# Substitutions in a nanobody directed at the ribonuclease P protein

The starting nanobody covered a mixed surface on the protein component of ribonuclease P from Pseudomonadota: a helical stretch with exposed aromatic rings, a neighbouring strand and a positively charged loop.

Target sequence: MVDQKKDLPRHLSRKKKTRGLPKQAKLLKAADYQYVFDKAVRSSDACFTVLARVGSQDMARLGMAFSKKRVKLAVARNRLKRITRESFRLTENKFRADYVVLAGPQCVRASNRQLFQSLENHWQKLGKKCEKLS

Starting nanobody: QVQLQESGGGLVQAGGSLRLSCAASGNISSDPTMGWYRQAPGKERELVAGILIDDFTVYADSVKGRFTISRDNAKNTVYLQMNSLKPEDTAVYYCAVATSTPYNPDISDRYWGQGTQVTVSS

Here is the predicted structure of the unmutated complex.
């Protein structure tokens, strides 16, 4: 909990809603991606392929690997990144693993609703697969 | 079983370029990840660059903008183009191939080449 710090001044403070993923919930280093890619469980549909591997952190973390080979336009890659981050943030009970999201063959044409539904299904399926391995 | 053959190392002056190659043969899964690691004397082996599923690439911060990883799928060969070389890049460079599946526990996490020396002089 962020509220564990002692003696913080609270002058005229208003609570603000949390936004976005914290840095600790992101795969930031090349080695983090390589680790997942080396030995992951997989869930795929027309929208996405998602890989997961139990990592060294006691929390779920997100990486995204939307390549130019799969998604040529930068605006399309940015749309997929935004939707993926939002789905990951909003799904609070994910199994504690490292997740990497890859584009599926129909991701660019899919509606936002279809993309969110795909990701939610993947989080659940991968959680079950990771739990069985742990 | 996977066999890796590295080439392209050598001695080069600072600011120069080298291109490393690594040919992979043997029983390679349909979605391998491939990468280059390096180990300088007295240091731990570190990931330099990886080429992952769908040719998604990752780079160590110390080499971004200078090194480029690429792959020729027809030859099962991964390349590392190293430009603007610095003395700090001096190391033995190792090729690695990772194959994995949760349904075949006999497949190892990572196979390694024997390494190729890169020496960058001032």
């Amino acid at each position: 909990m962020v509220d564990q710090k002692k003696d913080l001044p609270r002058h005229l403070s208003r609570k603000k809603k949390t936004r976005g993923l914290p840095k600790q919930a992101k795969l930031l280093k090349a080695a983090d991606y390589q680790y997942v890619f080396d030995k992951a469980v997989r869930s795929s549909d027309a929208c996405f392929t998602v890989l997961a591997r139990v990592g060294s952190q006691d929390m779920a973390r997100l990486g995204m690997a939307f390549s130019k080979k799969r998604v040529k336009l930068a605006v399309a890659r940015n749309r997929l990144k935004r939707i993926t981050r939002e789905s990951f943030r909003l799904t609070e009970n994910k199994f504690r693993a490292d997740y990497v999201v890859l584009a599926g063959p129909q991701c660019v044409r899919a509606s936002n609703r279809q993309l969110f539904q795909s990701l939610e299904n993947h989080w659940q399926k991968l959680g079950k697969k990771c739990e069985k391995l742990s | 079983q996977v066999q890796l053959q590295e080439s392209g190392g050598g001695l080069v002056q600072a600011g120069g370029s080298l291109r490393l190659s690594c040919a992979a043969s043997g029983n390679i899964s349909s979605d391998p990840t491939m990468g280059w690691y390096r180990q300088a004397p007295g240091k731990e082996r570190e990931l330099v660059a990886g080429i992952l599923i769908d040719d998604f690439t990752v780079y160590a911060d110390s080499v971004k903008g200078r090194f480029t990883i690429s792959r020729d799928n027809a030859k099962n060969t991964v390349y590392l183009q190293m430009n603007s070389l610095k003395p700090e890049d001096t190391a033995v460079y190792y090729c690695a191939v990772a194959t994995s599946t949760p349904y075949n526990p006999d497949i190892s996490d990572r196979y390694w080449g024997q390494g190729t020396q890169v020496t960058v002089s001032s």

Residues are numbered sequentially along each chain, not by an antibody scheme. The binder's Leu52, Ile53, Phe56 and Val58, all in CDR2, gathered around the target's Tyr33 and Phe37. Its Asp54 and Asp55 paired with the target's Arg70 and Lys69, and its Arg110 with the target's Asp38.

Every structure and binding effect described here was predicted by computation, not measured. Each mutant was compared with its parent, the best design up to that point.

## D54G/F56Y

The binder's Asp54 supplemented its salt bridge with a backbone hydrogen bond to the target's Ser67, while Phe56 rested against the target's Tyr33 and Ala65. For the D54G/F56Y mutant, predicted binding deteriorated sharply, and no reliable complex emerged. Glycine removed a charge and may have loosened the loop, but the substitutions were not tested separately.

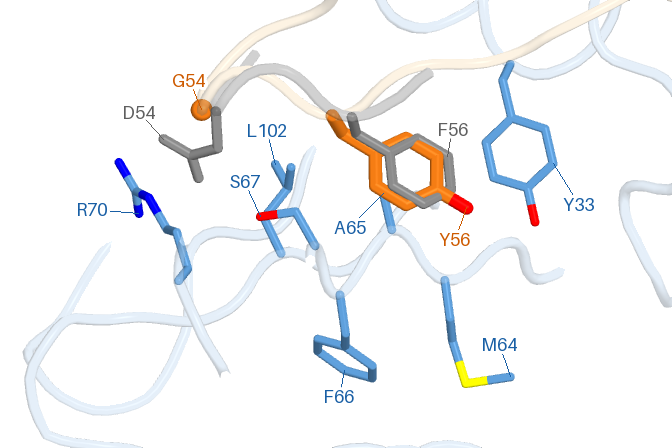
D54G and F56Y near the target's Tyr33, Ser67 and Arg70, with old side chains gray, new ones orange and target residues blue. These views use one predicted model apiece and draw its polar contacts as dashes; some don't hold up in repeat predictions, and the text doesn't count them.

## D54S/A98M/S100A

Asp54 was replaced along with CDR3's Ala98, which lay against the target's Asp38, and Ser100, which grazed it. With D54S/A98M/S100A, the nanobody likely ranked far below the parent as a binder. Its placement was uncertain, leaving lost charge and crowding by methionine as possible causes.

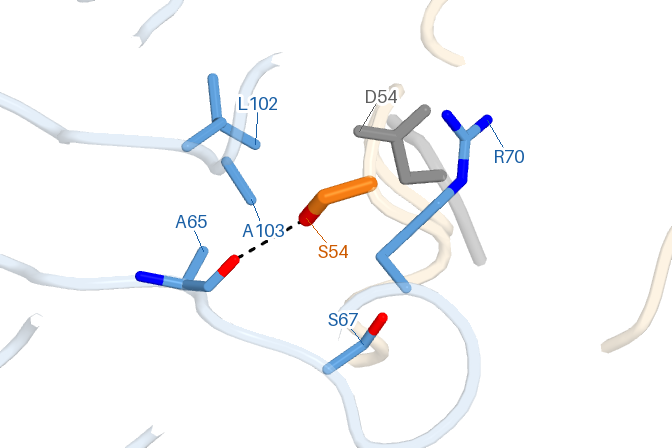
D54S beside the target's Ser67, Arg70 and Leu102.

## I53F/S100T

The binder's Ile53 touched the target's Phe37 and Leu102, whereas Ser100 was peripheral. I53F/S100T was predicted to render the nanobody less potent at binding. The new contacts could not be established, although a rigid ring may have fitted poorly where isoleucine had been.

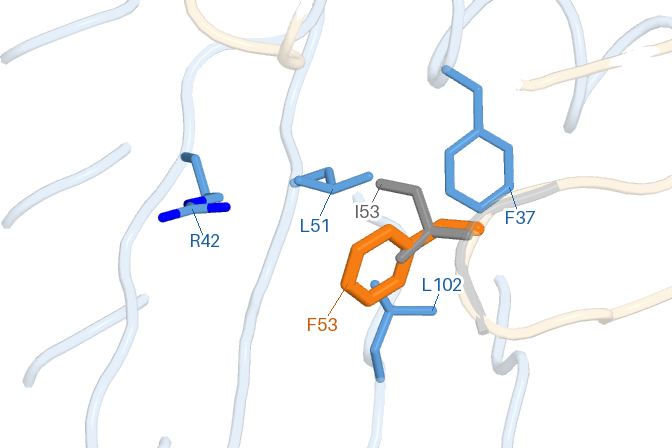
I53F with the target's Phe37, Leu51 and Leu102.

## L52W/S100V

Leu52, which lay across the target's Tyr33 and Phe37, was exchanged together with the peripheral Ser100. For this mutant, binding probably deteriorated greatly. No dependable arrangement was found, perhaps because tryptophan was too large to sit against those rings.

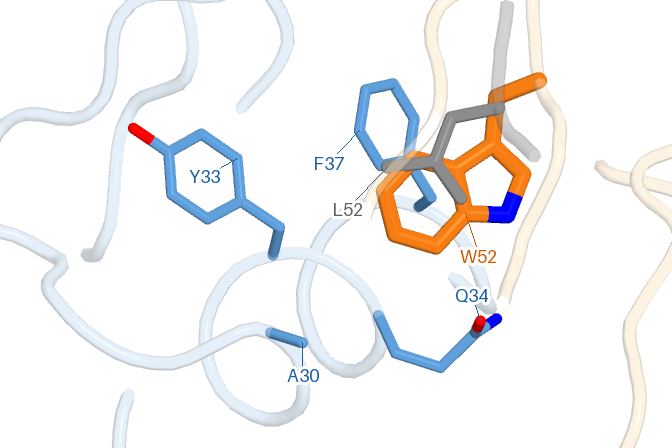
L52W facing the target's Tyr33, Gln34 and Phe37.

## G50Q/Y59M/D109Y

These binder positions made only glancing contacts: Gly50 with the target's Gln34, Tyr59 with its Ala30, and Asp109 with its Asp38 and Lys39. With G50Q/Y59M/D109Y, the nanobody likely fell far below the parent as a binder. It could not be positioned reliably, and such slight original contacts did not explain the loss.

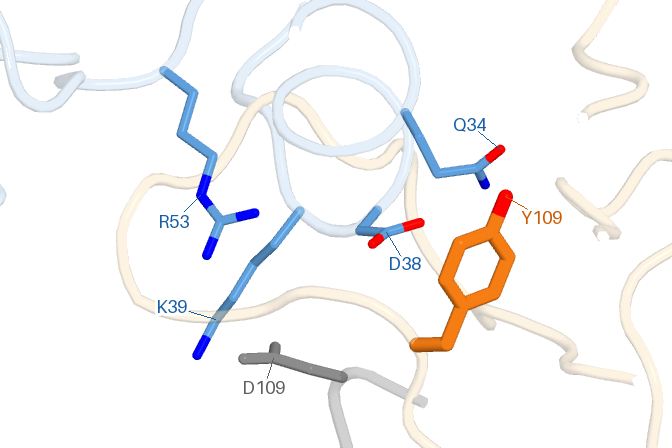
D109Y, superimposed on the parent's pose, near the target's Asp38 and Lys39.

## L52I/D55E

Leu52 contacted the target's Tyr33 and Phe37, and Asp55 formed a salt bridge to the target's Lys69. L52I/D55E rendered the binder much less potent in the prediction, with no settled orientation. Both substitutions preserved chemical class, which suggested that branching or length mattered at one position or both.

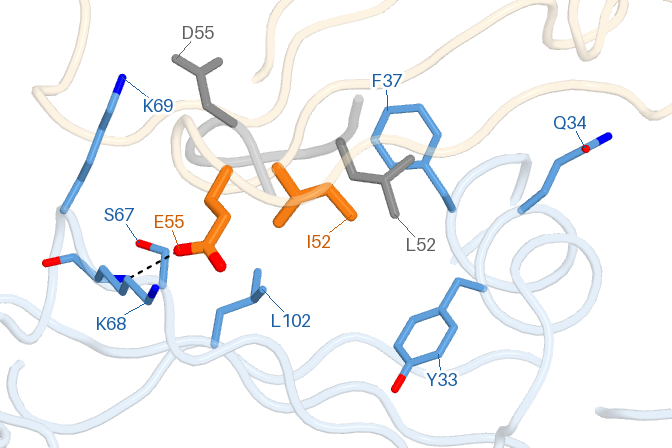
L52I and D55E with the target's Tyr33, Phe37 and Lys69.

## I53F/V58E/D109R

The binder's Ile53 met the target's Phe37 and Leu102, Val58 covered the target's Ala30 and Tyr33, and Asp109 sat at the rim. For the triple mutant, predicted binding worsened severely, and the interface was unresolved. Placing a carboxylate on a nonpolar patch was one plausible cost, although I53F had also appeared in an earlier decline.

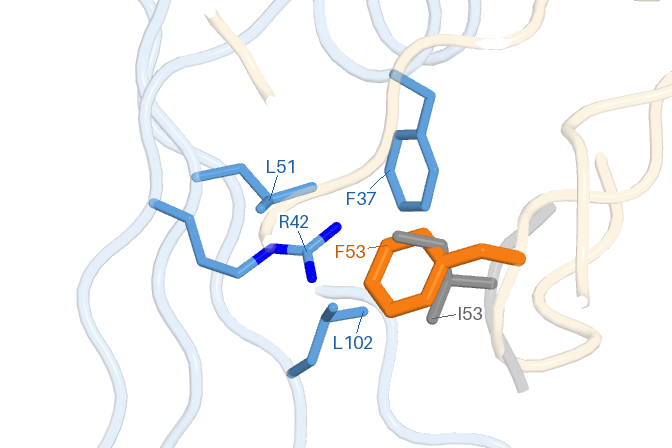
I53F, overlaid on the parent's pose, beside the target's Phe37 and Leu102.

## Y59W/R110N

Tyr59 brushed the target's Ala30, and Arg110 supplied the salt bridge to the target's Asp38. With Y59W/R110N, the design likely stood far below the parent as a binder. Without a trustworthy complex, the effect of added bulk could not be distinguished from that of lost charge.

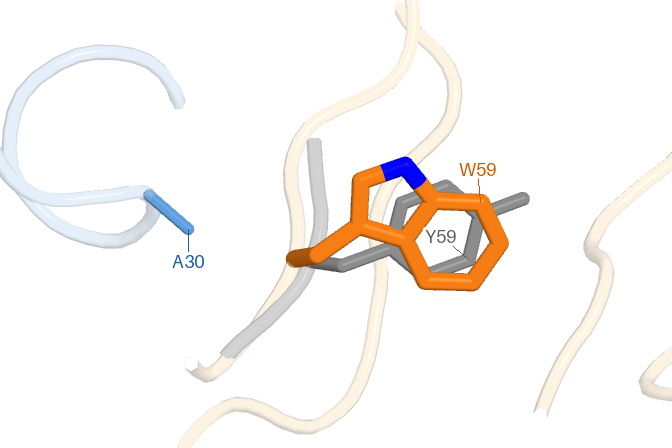
Y59W, laid onto the parent's pose, next to the target's Ala30.

## D31Y/I53Y

Asp31 in CDR1 only just reached the target's Arg42, while Ile53 leaned on the target's Phe37 and Leu102. D31Y/I53Y was expected to make the binder far less potent. Its geometry remained uncertain, but the result was consistent with position 53 tolerating aromatic rings poorly.

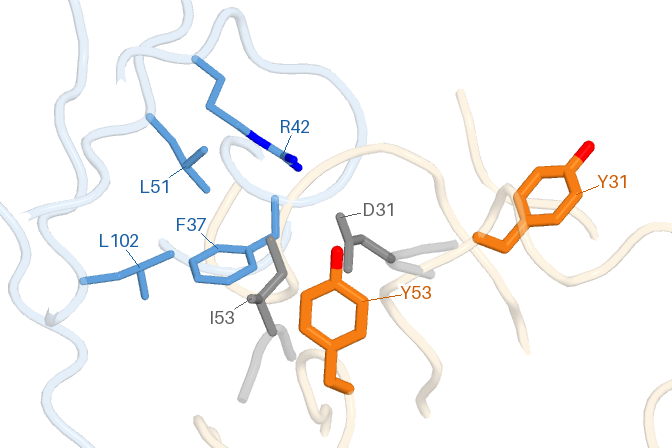
D31Y and I53Y, placed on the parent's pose, with the target's Phe37, Arg42 and Leu102.

## G50A/D54E

Gly50 skimmed the target's Gln34, and Asp54 engaged the target's Ser67 and Arg70. For G50A/D54E, binding probably weakened greatly, and no credible binding mode was obtained. Since the charge was conserved, the longer acid or the added methyl group may have been a steric burden. The starting design remained the parent.

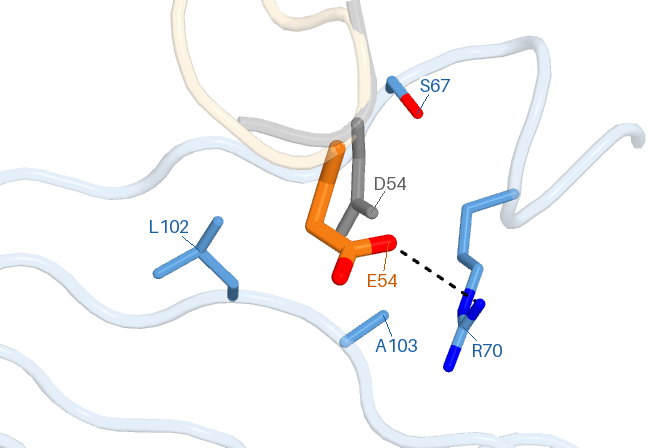
D54E among the target's Ser67, Arg70, Leu102 and Ala103.

## D31N/F56Y/S108L

Asp31 lightly touched the target's Arg42, Phe56 met the target's Tyr33 and Ala65, and Ser108 in CDR3 had no stable partner. With D31N/F56Y/S108L, the nanobody likely ranked above the parent as a binder, and all three substitutions were carried forward.

Leu108 packed against the target's Ala40 and Leu51 and formed a backbone-to-backbone hydrogen bond with that alanine. The binder's Asp106 bonded likewise to the target's Arg42 and gained a salt bridge to its Lys129. Tyr56 lay along the target's Ala65, Phe66 and Ser67, while Asn31 made no lasting contact. The binder's Tyr37 gained a hydrogen bond to the target's Asp38, and Leu52 left the target's Tyr33. Pairing of CDR3 with a target strand, supported by a hydrophobic leucine, plausibly explained the gain, although no substitution was isolated.

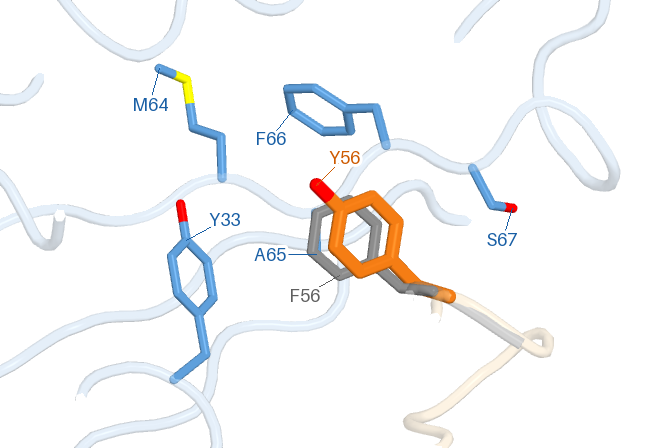
F56Y with the target's Tyr33, Ala65, Phe66 and Ser67.

## A98L/N104D

Within CDR3, Ala98 adjoined the target's Asp38, and Asn104 had no persistent contact. A98L/N104D rendered the binder more potent by prediction, and this mutant became the parent.

Leu98 reached the target's Phe37, whereas Asp104 stayed unengaged, so fuller burial of that ring was the likelier explanation, though a charge effect remained possible. The binder's Leu47 and Asp54 gained hydrogen bonds to the target's Gln34 and Ser67, respectively, and Leu52 met the target's Leu102. In exchange, Ile53 and Leu108 released the target's Phe37 and Leu51, and Asp54 lost its salt bridge to the target's Arg70, which therefore seemed dispensable here.

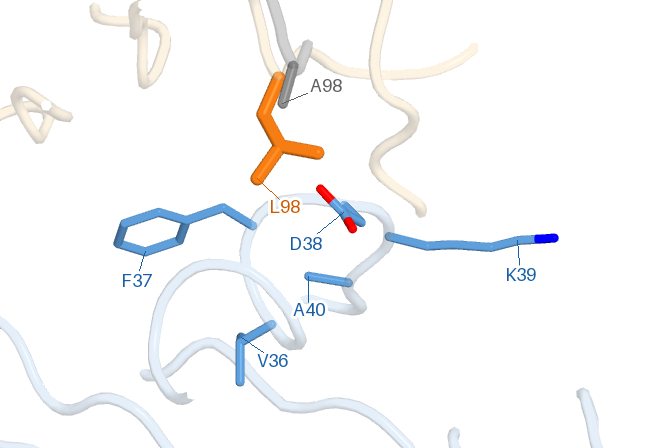
A98L near the target's Phe37 and Asp38.

## T33M/R110N

In this parent, Thr33 in CDR1 scarcely touched the target's Phe37, while Arg110 packed and paired with the target's Asp38. For the T33M/R110N mutant, binding probably improved, and both substitutions were retained.

Met33 settled against the target's Phe37, and Asn110 hydrogen-bonded to the same residue's backbone. A flexible hydrophobic chain and a well-placed amide may together have outweighed the salt bridge. The binder's Pro32 and Asp106 gained packing on the target's Leu51 and Lys129, and Asp54 traded its recent bond to the target's Ser67 for one to the Ala103 backbone. In the framework, Tyr37 lost its bond to the target's Asp38, and Leu47 its contact with the target's Ala30. The earlier decline with Y59W/R110N thus probably reflected the tryptophan or the different parent.

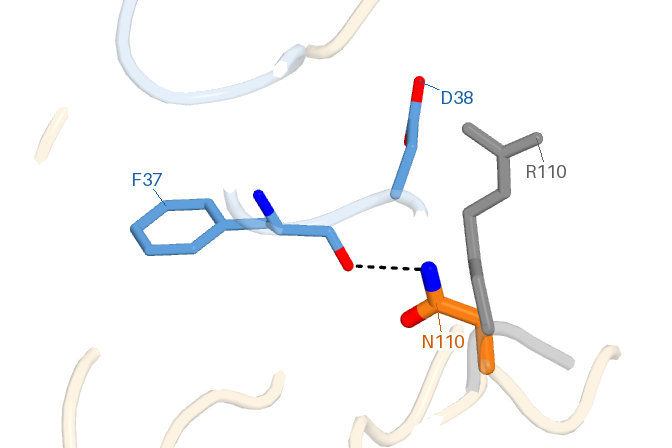
R110N beside the target's Phe37 and Asp38.

## M33N/Y56F

Met33 covered the target's Phe37, and Tyr56 lined the target loop from Ala65 to Ser67. With M33N/Y56F, the nanobody likely ranked far below the parent as a binder. No convincing complex resulted; a short polar residue may have suited the ring poorly, and removing the tyrosine hydroxyl may also have contributed.

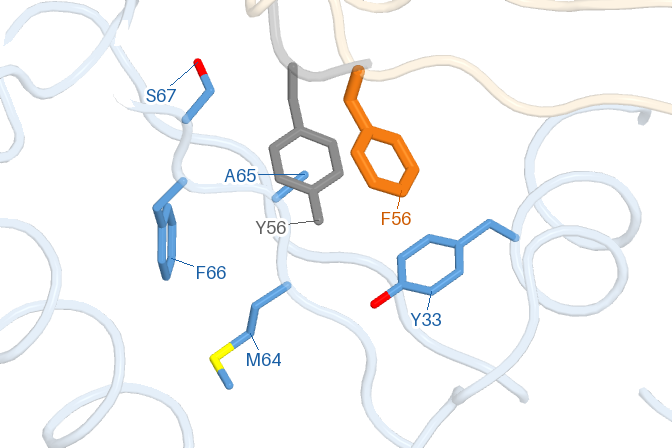
Y56F alongside the target's Ala65, Phe66 and Ser67.

## P32L/Y56I/S100Y

Pro32 rested on the target's Leu51, Tyr56 followed the target loop, and Ser100 by now hydrogen-bonded to the target's Arg42. P32L/Y56I/S100Y was computed to leave the binder much less potent. Its contacts were indeterminate, and lost proline rigidity, lost aromatic surface or excess bulk at position 100 could each have been responsible.

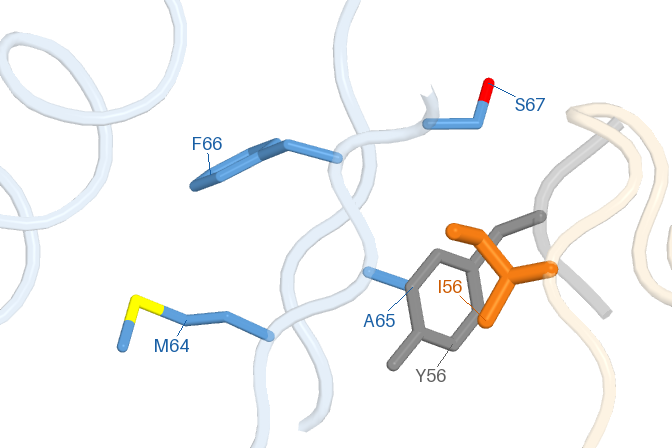
Y56I with the target's Met64, Ala65, Phe66 and Ser67.

## Y56H/D106K

Tyr56 spanned the target's Ala65 to Ser67, and Asp106 formed salt bridges with the target's Arg42 and Lys129. For Y56H/D106K, predicted binding deteriorated steeply.

His56 touched only the target's Ala65, and Lys106 kept only the backbone bond to the target's Arg42. The binder's Leu47 and Asn110 also lost their contacts with the target's Phe37. Repulsion between positive charges was a likely cause, possibly compounded by the smaller ring at position 56.

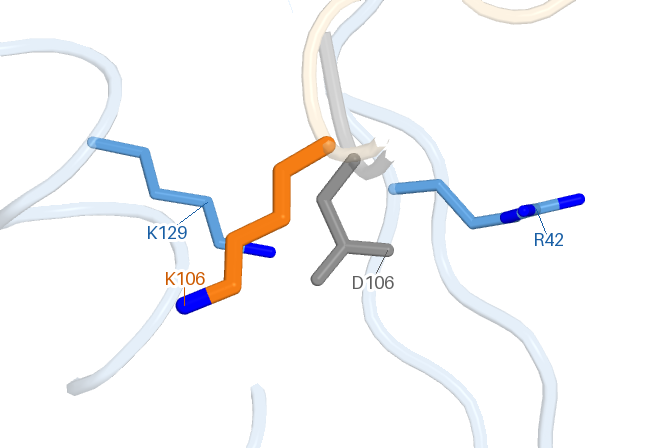
D106K with the target's Arg42 and Lys129.

## The resulting design and the preferences of the target

The best design was the T33M/R110N mutant, which carried D31N/T33M/F56Y/A98L/N104D/S108L/R110N in all. It was predicted to bind far better than the start, through a confidently modelled interface.

Final sequence: QVQLQESGGGLVQAGGSLRLSCAASGNISSNPMMGWYRQAPGKERELVAGILIDDYTVYADSVKGRFTISRDNAKNTVYLQMNSLKPEDTAVYYCAVLTSTPYDPDILDNYWGQGTQVTVSS

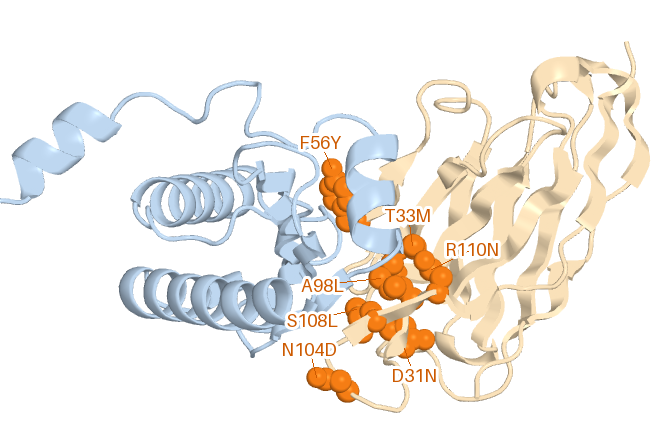
The whole final complex, with the target pale blue, the binder pale orange and side chains that differ from the start as orange spheres.

The predictions favored surrounding the target's Phe37 with nonaromatic hydrophobic side chains, here the binder's Met33, Leu47, Leu52 and Leu98, while Asn110 bonded to its backbone. They also favored pairing CDR3 with the target strand at Ala40 and Arg42, using a hydrophobic residue at binder position 108, a small polar one at 100, and an acid at 106 facing the target's Arg42 and Lys129. The target loop was best matched by the binder's Tyr56, Asp54 and Asp55. On the helical surface, the binder's Val58 covered the target's Ala30 and Tyr33, and framework Arg45 paired with the target's Asp38.

The predictions disfavored mutants with aromatic rings at binder positions 52 or 53, any tested replacement of Gly50, Asp54 or Tyr59, an acid at 58, a base at 106, or removal of Tyr56. Because substitutions always came in combination, these cautions apply less firmly to any one position alone.